# Shaping an antibody against the TnsD C-terminal domain

The antibody Fv studied here covers a mostly helical surface of its target, a Transposon Tn7 transposition protein TnsD C-terminal domain-containing protein from Gammaproteobacteria. On this surface, tryptophan and leucine side chains lie among charged and polar ones.

Target sequence: MHGIKLNLKPKQLNENLKQRIIRLARLGVHRLRISQVCRIGIGSIEQVIASVSGLVEWRKQCHWESKRRCYRVQVQRYRQRCPDALRRDIKADCNAAFFWLYMNDSDWLELALPPPTAARVRR

Starting antibody: VH: EVQLVESGGGLVQPGKSLKLSCEASGFTLSRHEMHWVRQAPGRGLESVAYISIPNGFAKYADAVKGRFTVSRDNAKNLLFLQMNILKSEDTAMYYCARGSDPLLYWGQGTMVTVSS VL: DIQMTQSPSSLPASLGDRVTINCQASQDIGDLLNWYQQKPGKAPKLLIYYANNLKDGVPSRFSGSGSGRDSSFTISSLESEDIGSYYCQQGYSPPYTFGPGTKLEIK

Predicted structure:
């Protein structure tokens, strides 16, 4: 029940409120949180964000960076728990993170993985 | 096997434009975050431009914002830096680099001299 | 942009010395700090990534430490091939800014 008041009405969208929405959106604040802070419906927030050149694309970039951080942490924590794990173990036990990083962040993934176990021919 | 080769540097007058190229080989350029980093003679390294994987979103150092544009040609595996309204302060060796963080692979650089 | 500082700017040292270079960021960057070596006329070369991880093929006399705003780079016993310039670089937020550099010289 906290944070919900049935007798409150949404604020009307004016230029000051539009600028506040834009500022919060540029900080990467989630649309739901902006709606709560500004007391404006999510549809209106989406319209304001879409009206600013490049802001939708910038926010997509911010969400991508956040997902990358989340998946990197999953692999790092797995390796701390399982320091003897092989690449195949990480692939199996951190499946979603492994494949996302393989496709989108392969340079980092290569640094984070243990060396491959491939044998070298000697003599 | 991974190689980056910059080209397009030279002597140019202030206020003019120059377009640098970076040819990538041994990998698909559009699958990696790419950077332009410059170094004025006798000075330190300065990040200039960044281009991301999703949507090719770009970020720029304040000193070049609005004047420089990073882009790529995926079919030719080329990265570009379009430099407009060049200033003497832009005189530097320009490096192309690959890396999400850290910057793992670097080219040899191409020299840009902006002089009247 | 995150500003980076380095000290010292110039470091004369003798072979066999323990050498330490310090780096400070204008904000907390966690362990997202890298160290590069640059020889004259050459592109920079990565030595240490994420504060304390040694890049494959880099001699074990090189090490790094730190987190938050403060990081350091150490050569345990200086060799003649270690002469050059050293740069820290934050990897927290693009543009990934560099420190001003430290020129390492033989006395």
């Amino acid at each position: 029940m906290h944070g919900i008041k049935l007798n409150l009405k949404p604020k009307q969208l004016n230029e000051n409120l539009k600028q506040r929405i834009i500022r919060l959106a540029r900080l990467g604040v989630h649309r739901l949180r902006i709606s709560q802070v500004c007391r404006i419906g999510i549809g209106s927030i989406e319209q304001v964000i879409a009206s600013v050149s490049g802001l939708v694309e910038w926010r997509k970039q911010c969400h991508w960076e956040s997902k990358r951080r989340c998946y990197r942490v999953q692999v790092q924590r797995y390796r701390q728990r399982c320091p003897d794990a092989l690449r195949r173990d990480i692939k199996a036990d951190c499946n979603a993170a492994f494949f996302w990083l393989y496709m989108n962040d392969s340079d980092w993934l290569e640094l984070a993985l243990p060396p491959p176990t491939a044998a070298r021919v000697r003599r | 096997e991974v190689q980056l080769v910059e080209s397009g540097g030279g002597l140019v007058q202030p206020g003019k434009s120059l377009k640098l190229s970076c040819e990538a080989s041994g990998f698909t350029l559009s699958r990696h975050e790419m950077h332009w980093v410059r170094q004025a003679p006798g000075r330190g390294l300065e990040s200039v431009a960044y281009i991301s994987i999703p949507n090719g979103f770009a970020k720029y150092a304040d000193a070049v914002k609005g004047r420089f544009t990073v882009s790529r040609d995926n079919a030719k595996n080329l990265l570009f830096l379009q430099m407009n309204i060049l200033k003497s302060e832009d005189t530097a060796m320009y490096y192309c680099a690959r890396g999400s963080d850290p910057l793992l692979y670097w080219g040899q650089g191409t020299m840009v001299t902006v002089s009247s | 942009d995150i500003q980076m500082t380095q000290s010292p700017s110039s470091l004369p040292a003798s072979l066999g010395d323990r050498v330490t270079i310090n780096c400070q960021a204008s904000q907390d960057i966690g362990d997202l700090l890298n160290w590069y070596q640059q020889k004259p006329g050459k592109a920079p070369k990565l030595l240490i990534y994420y504060a304390n991880n040694l890049k494959d093929g880099v001699p074990s006399r090189f090490s790094g430490s730190g987190s938050g705003r403060d990081s350091s780079f150490t050569i345990s016993s200086l060799e003649s091939e270690d002469i050059g310039s050293y740069y820290c670089q934050q990897g927290y937020s693009p543009p990934y800014t560099f420190g001003p550099g430290t020129k390492l010289e033989i006395k």

Numbering runs sequentially along each chain and follows no antibody scheme. Heavy-chain CDR-H2 lies over target Trp58, Gln61 and Trp64, while CDR-H1 and CDR-H3 reach target Arg68, Arg72, Asp105 and Asp107. The light chain meets target Trp108 and shares target Leu111 with CDR-H3.

Every structure and every effect on binding described here is computed, not measured. Each mutant is made from and compared with the parent, meaning the best design so far.

## The loops around target Trp64, Asp107 and Leu111

Applied to the starting parent, heavy-chain p.Ile53Val and p.Leu104Tyr are predicted to strongly disfavor binding. In the parent, Ile53 of CDR-H2 rests on target Trp64, and Leu104 of CDR-H3 fits against target Asp107 and Leu111. A tyrosine may be too bulky for that space, but the mutant cannot be placed reliably on the target, and the pair does not show which change is responsible. Neither is kept.

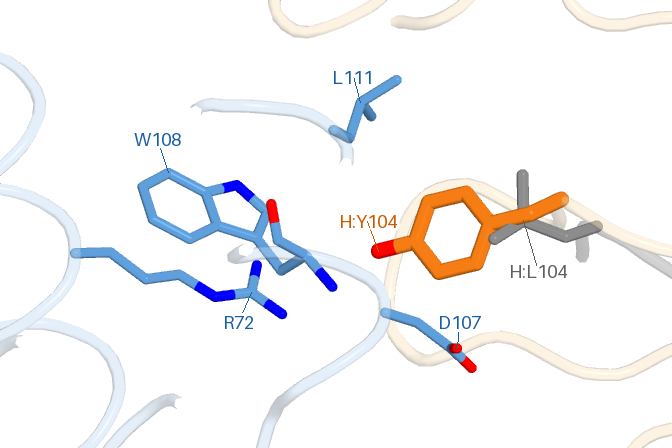
Heavy-chain p.Leu104Tyr is shown with target Arg72, Asp107, Trp108 and Leu111, the old side chain in gray, the new one in orange and the target residues in blue. Throughout, dashed lines are the polar contacts of just the one model drawn; the text goes by what most predictions agree on, which may be fewer bonds.

If light-chain p.Asn53Arg goes ahead, the mutant is expected to roughly match the parent as a binder. Neither asparagine nor arginine makes a lasting contact with the target from this CDR-L2 position, which may be why the added length and charge matter so little. The parent stays.

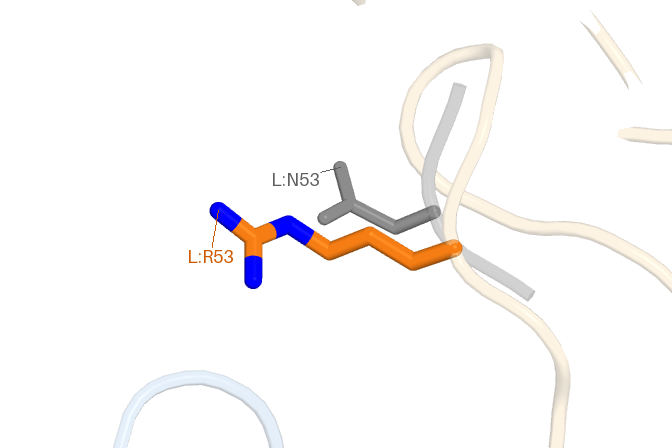
Light-chain p.Asn53Arg is shown with no target residue near enough to draw.

The mutant combining heavy-chain p.His32Phe with light-chain p.Asn53Arg is predicted to bind better than the parent. In CDR-H1, His32 hydrogen-bonds to target Asp107, whereas Phe32 lays its ring against that residue. Light-chain Arg53 only grazes target Leu111. Target Asp105 loses a hydrogen bond from heavy-chain Ser100, but also no longer sits close to the like charge of heavy-chain Glu33. Since the arginine alone is neutral, the phenylalanine is the likelier contributor. Both changes are carried forward.

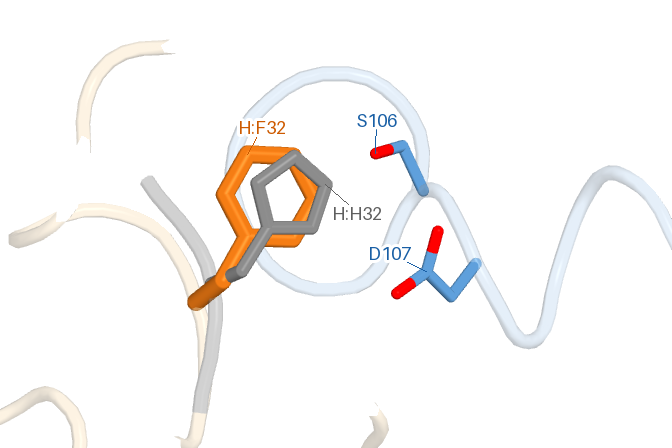
Heavy-chain p.His32Phe is shown with target Ser106 and Asp107.

Heavy-chain p.Ile53Val, now on its own, probably makes a better binder according to the prediction. Valine, one carbon smaller, still rests on target Trp64, and the backbones of heavy-chain Val53 and Asn55 now hydrogen-bond to target Gln61. Heavy-chain Phe57 also reaches target Glu57, although heavy-chain Pro54 leaves Gln61. The smaller side chain seems to let the loop settle more favorably. This mutant becomes the parent, and it casts suspicion on heavy-chain Tyr104 in the earlier pair.

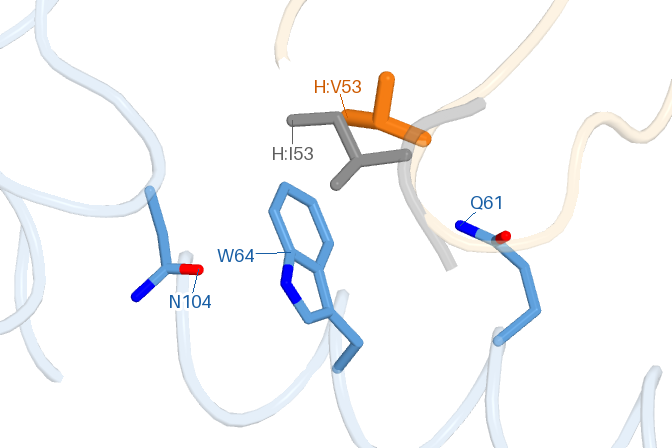
Heavy-chain p.Ile53Val is shown with target Gln61, Trp64 and Asn104.

## Rings in CDR-L2, CDR-H2 and CDR-H1

In the model, light-chain p.Tyr50Thr renders the antibody less sticky toward the target. Tyr50 of CDR-L2 both leans on target Trp108 and hydrogen-bonds to it, while threonine merely brushes target Gln76. Threonine also carries a hydroxyl, but it apparently lacks the reach and the broad face needed to engage the tryptophan. The CDR-H2 backbone bonds to target Gln61 disappear as well, and the change is dropped.

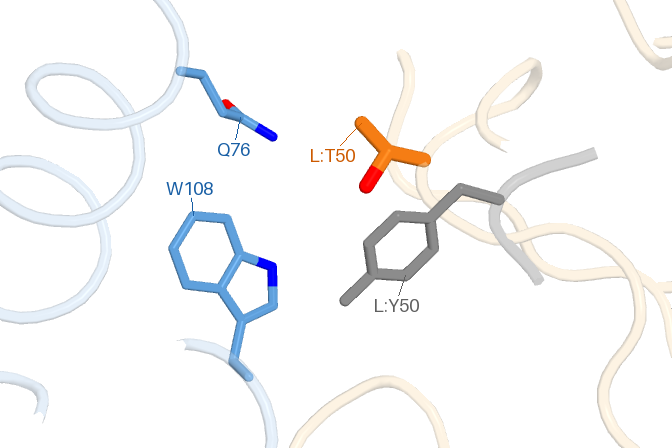
Light-chain p.Tyr50Thr is shown with target Gln76 and Trp108.

Applied to the parent, heavy-chain p.Pro54Leu disfavors predicted binding. Proline sits against target Trp64, and leucine extends that contact to target Lys60 and Gln61. However, heavy-chain Val53 and Asn55 lose their backbone bonds to Gln61, and Asn55 loses its bond to the backbone of target Glu57. Proline restricts backbone motion, so it may hold CDR-H2 in a shape worth more than the extra contact. It stays.

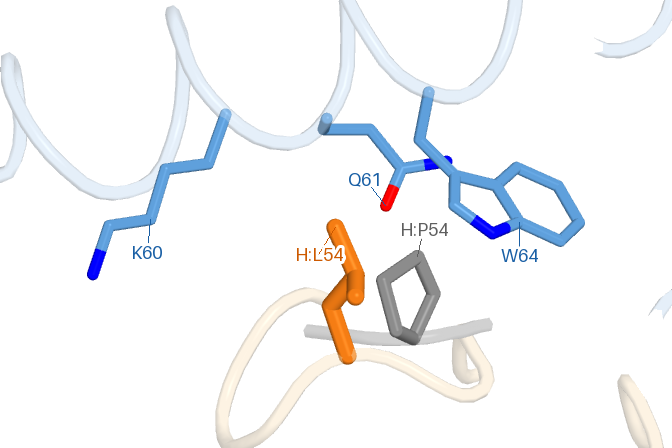
Heavy-chain p.Pro54Leu is shown with target Lys60, Gln61 and Trp64.

If the reversion heavy-chain p.Phe32His goes ahead, the parent is expected to remain the better binder. Histidine regains its hydrogen bond to target Asp107, and heavy-chain Arg31 picks up contacts with target Tyr102 and Met103, but CDR-H2 loses hydrogen bonds to target Glu57 and Gln61. This mutant isolates position 32 and supports keeping phenylalanine, even beside a charged target residue where a polar partner might look more natural.

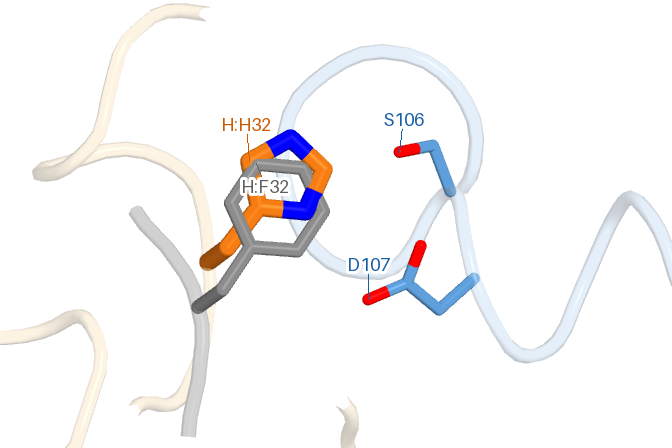
Heavy-chain p.Phe32His is shown with target Ser106 and Asp107.

## Along the helix bearing target Gln61

Set against the parent, the mutant with heavy-chain p.Glu33Tyr and p.Asn55Trp has about equivalent computed binding. Position 33 trades a salt bridge with target Arg68 for hydrogen bonds to target Gln61 and Glu65 and contact with Trp64. Heavy-chain Trp55 gives up the bond to the target Glu57 backbone, keeps its own backbone bond to Gln61, and spreads over target Glu57, Lys60, Gln61 and Trp64. Heavy-chain Val53 meanwhile loses Trp64. Gains and losses may cancel, and neither change is kept.

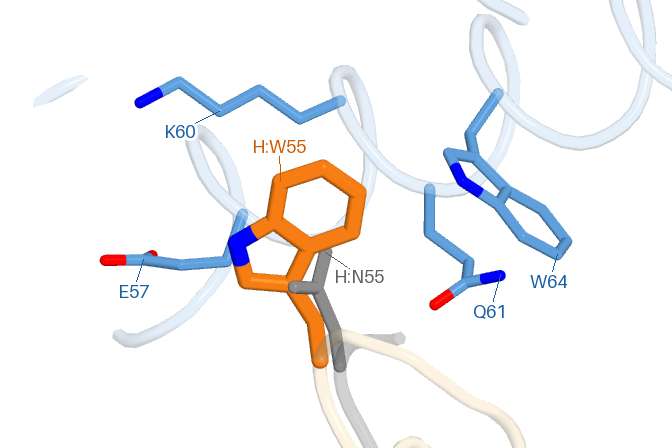
Heavy-chain p.Asn55Trp is shown with target Glu57, Lys60, Gln61 and Trp64.

Heavy-chain p.Gly56Tyr with p.Phe57Asn probably makes a worse binder, by the prediction. Phe57 covers target Glu57, Trp58 and Gln61, whereas asparagine hardly reaches Gln61. Tyr56 finds no stable partner where glycine had skimmed Gln61, and heavy-chain Ser52 loses its hydrogen bond to that glutamine. Losing the aromatic cover is a plausible cause, though replacing a flexible glycine could also strain the loop. The parent stands.

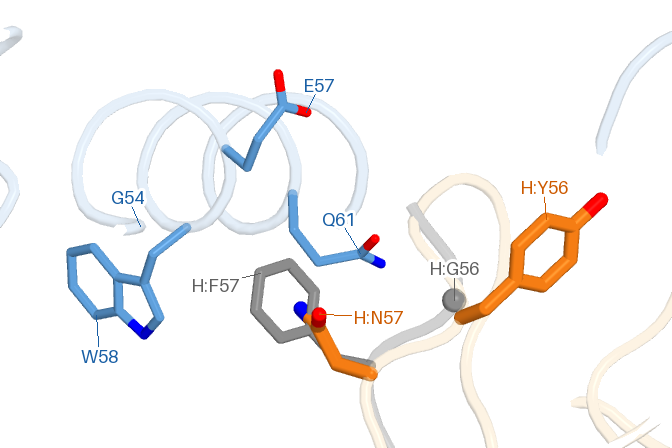
Heavy-chain p.Gly56Tyr and p.Phe57Asn are shown with target Gly54, Glu57, Trp58 and Gln61.

As modelled, heavy-chain p.Arg31Gln and p.Phe57Gly render the antibody far less sticky. Position 31 loses its light touch on target Met103 and Asn104, and Gly57 has no side chain to cover the helix. The antibody shifts on the target, losing the backbone bonds to target Gln61 and the hydrogen bond from light-chain Tyr50 to target Trp108. Heavy-chain Phe57 again looks important, although its removal is not isolated. Both changes are discarded.

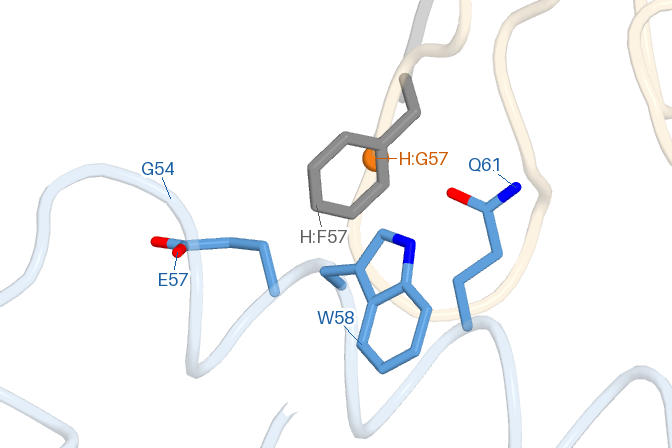
Heavy-chain p.Phe57Gly is shown with target Gly54, Glu57, Trp58 and Gln61.

## CDR-H3 and target Asp107

Applied to the parent, heavy-chain p.Gly56Leu and p.Arg98Tyr are predicted to disfavor binding heavily. In the parent, Gly56 only skims target Gln61, but Arg98 of CDR-H3 forms a salt bridge with target Asp107, which an uncharged tyrosine cannot reproduce. No dependable arrangement of the complex emerges, so the new contacts are unknown. The pair is dropped.

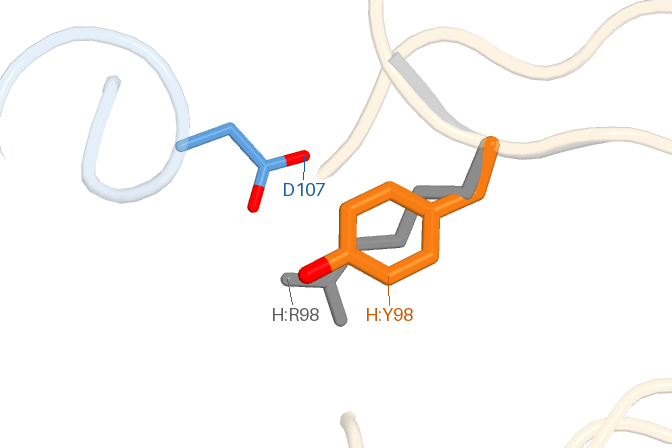
Heavy-chain p.Arg98Tyr, laid onto the parent's pose, is shown with target Asp107.

If heavy-chain p.Arg98Tyr goes ahead alone, the parent is expected to be the better binder by far. Again the mutant has no reliable placement on the target. Replacing the arginine is therefore enough for a large predicted loss without any change at heavy-chain Gly56, most likely because target Asp107 loses its positive partner. Arg98 stays.

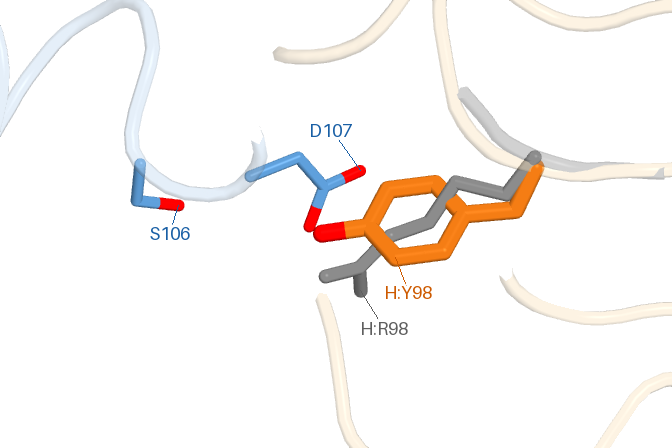
Heavy-chain p.Arg98Tyr, laid onto the parent's pose, is shown with target Ser106 and Asp107.

Compared with the parent, the heavy-chain p.Leu104Lys mutant has far worse computed binding. Leucine nestles against target Asp107 and Leu111. Lysine might seem a good partner for the aspartate, yet it holds no steady contact with the target, and CDR-H2 loses hydrogen bonds to target Glu57 and Gln61. Taken with the earlier tyrosine, this suggests a site suited to a nonpolar side chain of moderate size. Leucine is retained.

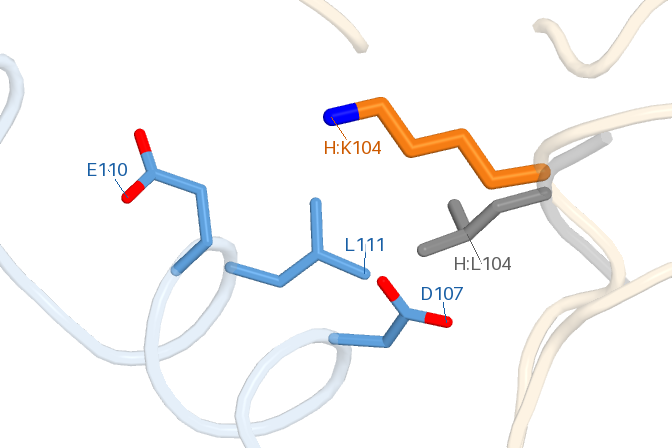
Heavy-chain p.Leu104Lys is shown with target Asp107, Glu110 and Leu111.

Heavy-chain p.Arg98Thr probably makes a much worse binder, according to the model. Threonine is short and neutral, so it cannot form the salt bridge to target Asp107, and the complex cannot be modelled with confidence. A small replacement thus fares like a large one, which points to the loss of arginine's charge and reach more than to crowding. The parent is unchanged.

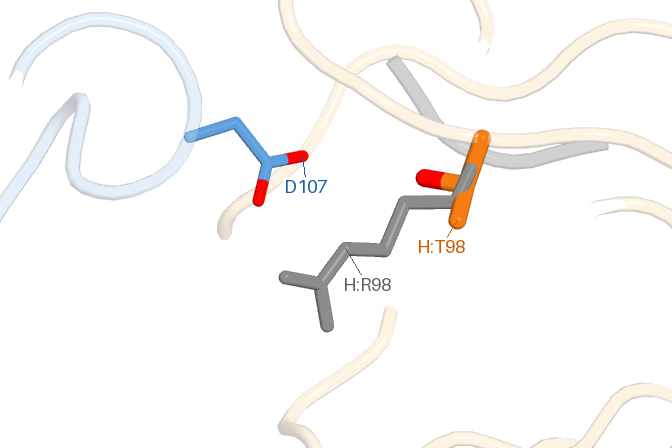
Heavy-chain p.Arg98Thr, laid onto the parent's pose, is shown with target Asp107.

## The flanks at target Trp108 and Lys60

In the prediction, heavy-chain p.Phe32Leu and light-chain p.Tyr50Pro render the antibody much less sticky. Leu32 only brushes target Ser106 and Asp107, and Pro50 leaves target Trp108 for a faint contact with Gln76. A new salt bridge from heavy-chain Asp101 to target Arg72 does not make up the difference. Two aromatic contacts vanish together, so their shares of the loss cannot be separated. Neither change is kept.

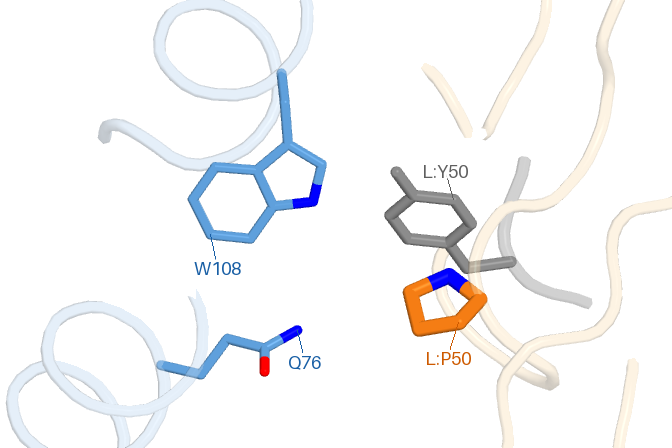
Light-chain p.Tyr50Pro is shown with target Gln76 and Trp108.

Applied to the parent, heavy-chain p.Pro54His strongly disfavors modelled binding. Like leucine, histidine adds target Lys60 and Gln61 to proline's contact with Trp64, and again heavy-chain Val53 and Asn55 lose their backbone bonds to Gln61. Light-chain Tyr50 also loses its hydrogen bond to target Trp108. Two chemically different replacements now suggest that proline's value lies in shaping the loop, and it is retained.

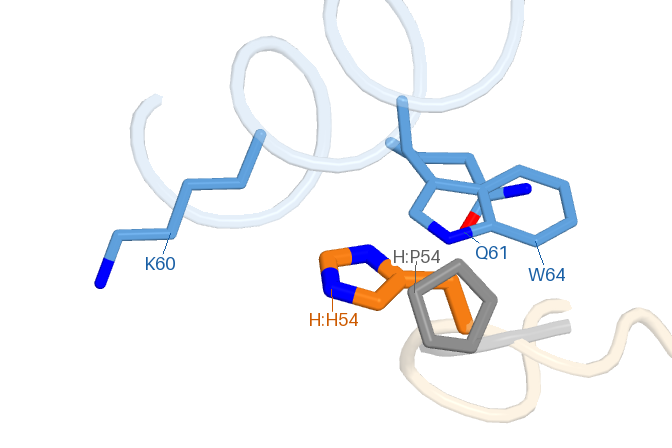
Heavy-chain p.Pro54His is shown with target Lys60, Gln61 and Trp64.

If heavy-chain p.Asn55Phe goes ahead, the mutant is expected to outperform the parent as a binder. Asparagine's hydrogen bond to the backbone of target Glu57 is lost, but the phenyl ring lies against target Lys60 and Gln61, and the backbone bond to Gln61 survives. Lysine and glutamine have hydrocarbon stems beneath their polar tips, which plausibly suit a ring. The earlier tryptophan covers this patch too, but its partner change obscures its effect. Phe55 is carried forward.

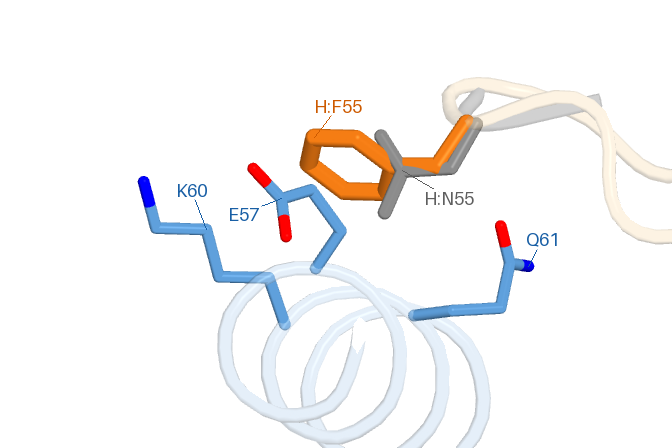
Heavy-chain p.Asn55Phe is shown with target Glu57, Lys60 and Gln61.

## The whole interface

The best design carries heavy-chain p.His32Phe, p.Ile53Val and p.Asn55Phe, together with light-chain p.Asn53Arg. It is predicted to bind far better than the starting antibody, and its interface is modelled with confidence.

Final antibody: VH: EVQLVESGGGLVQPGKSLKLSCEASGFTLSRFEMHWVRQAPGRGLESVAYISVPFGFAKYADAVKGRFTVSRDNAKNLLFLQMNILKSEDTAMYYCARGSDPLLYWGQGTMVTVSS VL: DIQMTQSPSSLPASLGDRVTINCQASQDIGDLLNWYQQKPGKAPKLLIYYANRLKDGVPSRFSGSGSGRDSSFTISSLESEDIGSYYCQQGYSPPYTFGPGTKLEIK

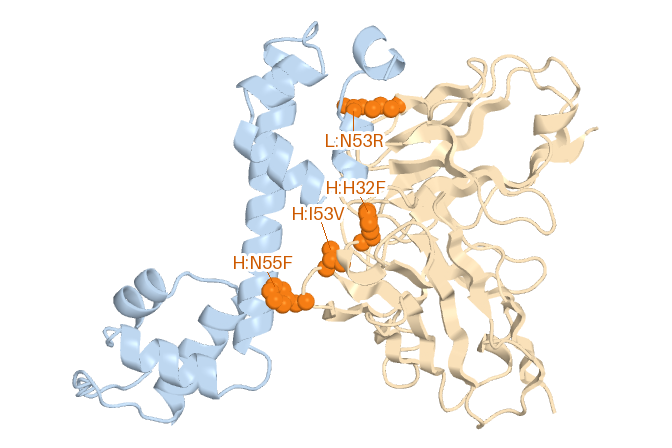
The final complex is shown with the target in pale blue, the antibody in pale orange and the side chains that differ from the start as orange spheres.

Around target Asp107 and Leu111, the predictions favor heavy-chain Arg98 for its salt bridge, Leu104 for its nonpolar fit, and phenylalanine over histidine at heavy-chain position 32. At target Trp108 they favor the ring of light-chain Tyr50, which stays in contact in the final design even without its hydrogen bond. Light-chain Arg53 shows no predicted benefit of its own.

Along the target helix from Glu57 to Trp64, they favor a compact valine at heavy-chain position 53, proline at 54 and phenylalanines at 55 and 57, with the loop's backbone hydrogen-bonded to target Gln61.

They argue against removing the charge of heavy-chain Arg98, putting a charged or possibly a bulkier residue in place of heavy-chain Leu104, and stripping the rings from light-chain Tyr50 or, less certainly, heavy-chain Phe57. Added contact in CDR-H2 is favored only where the backbone keeps its hold on target Gln61.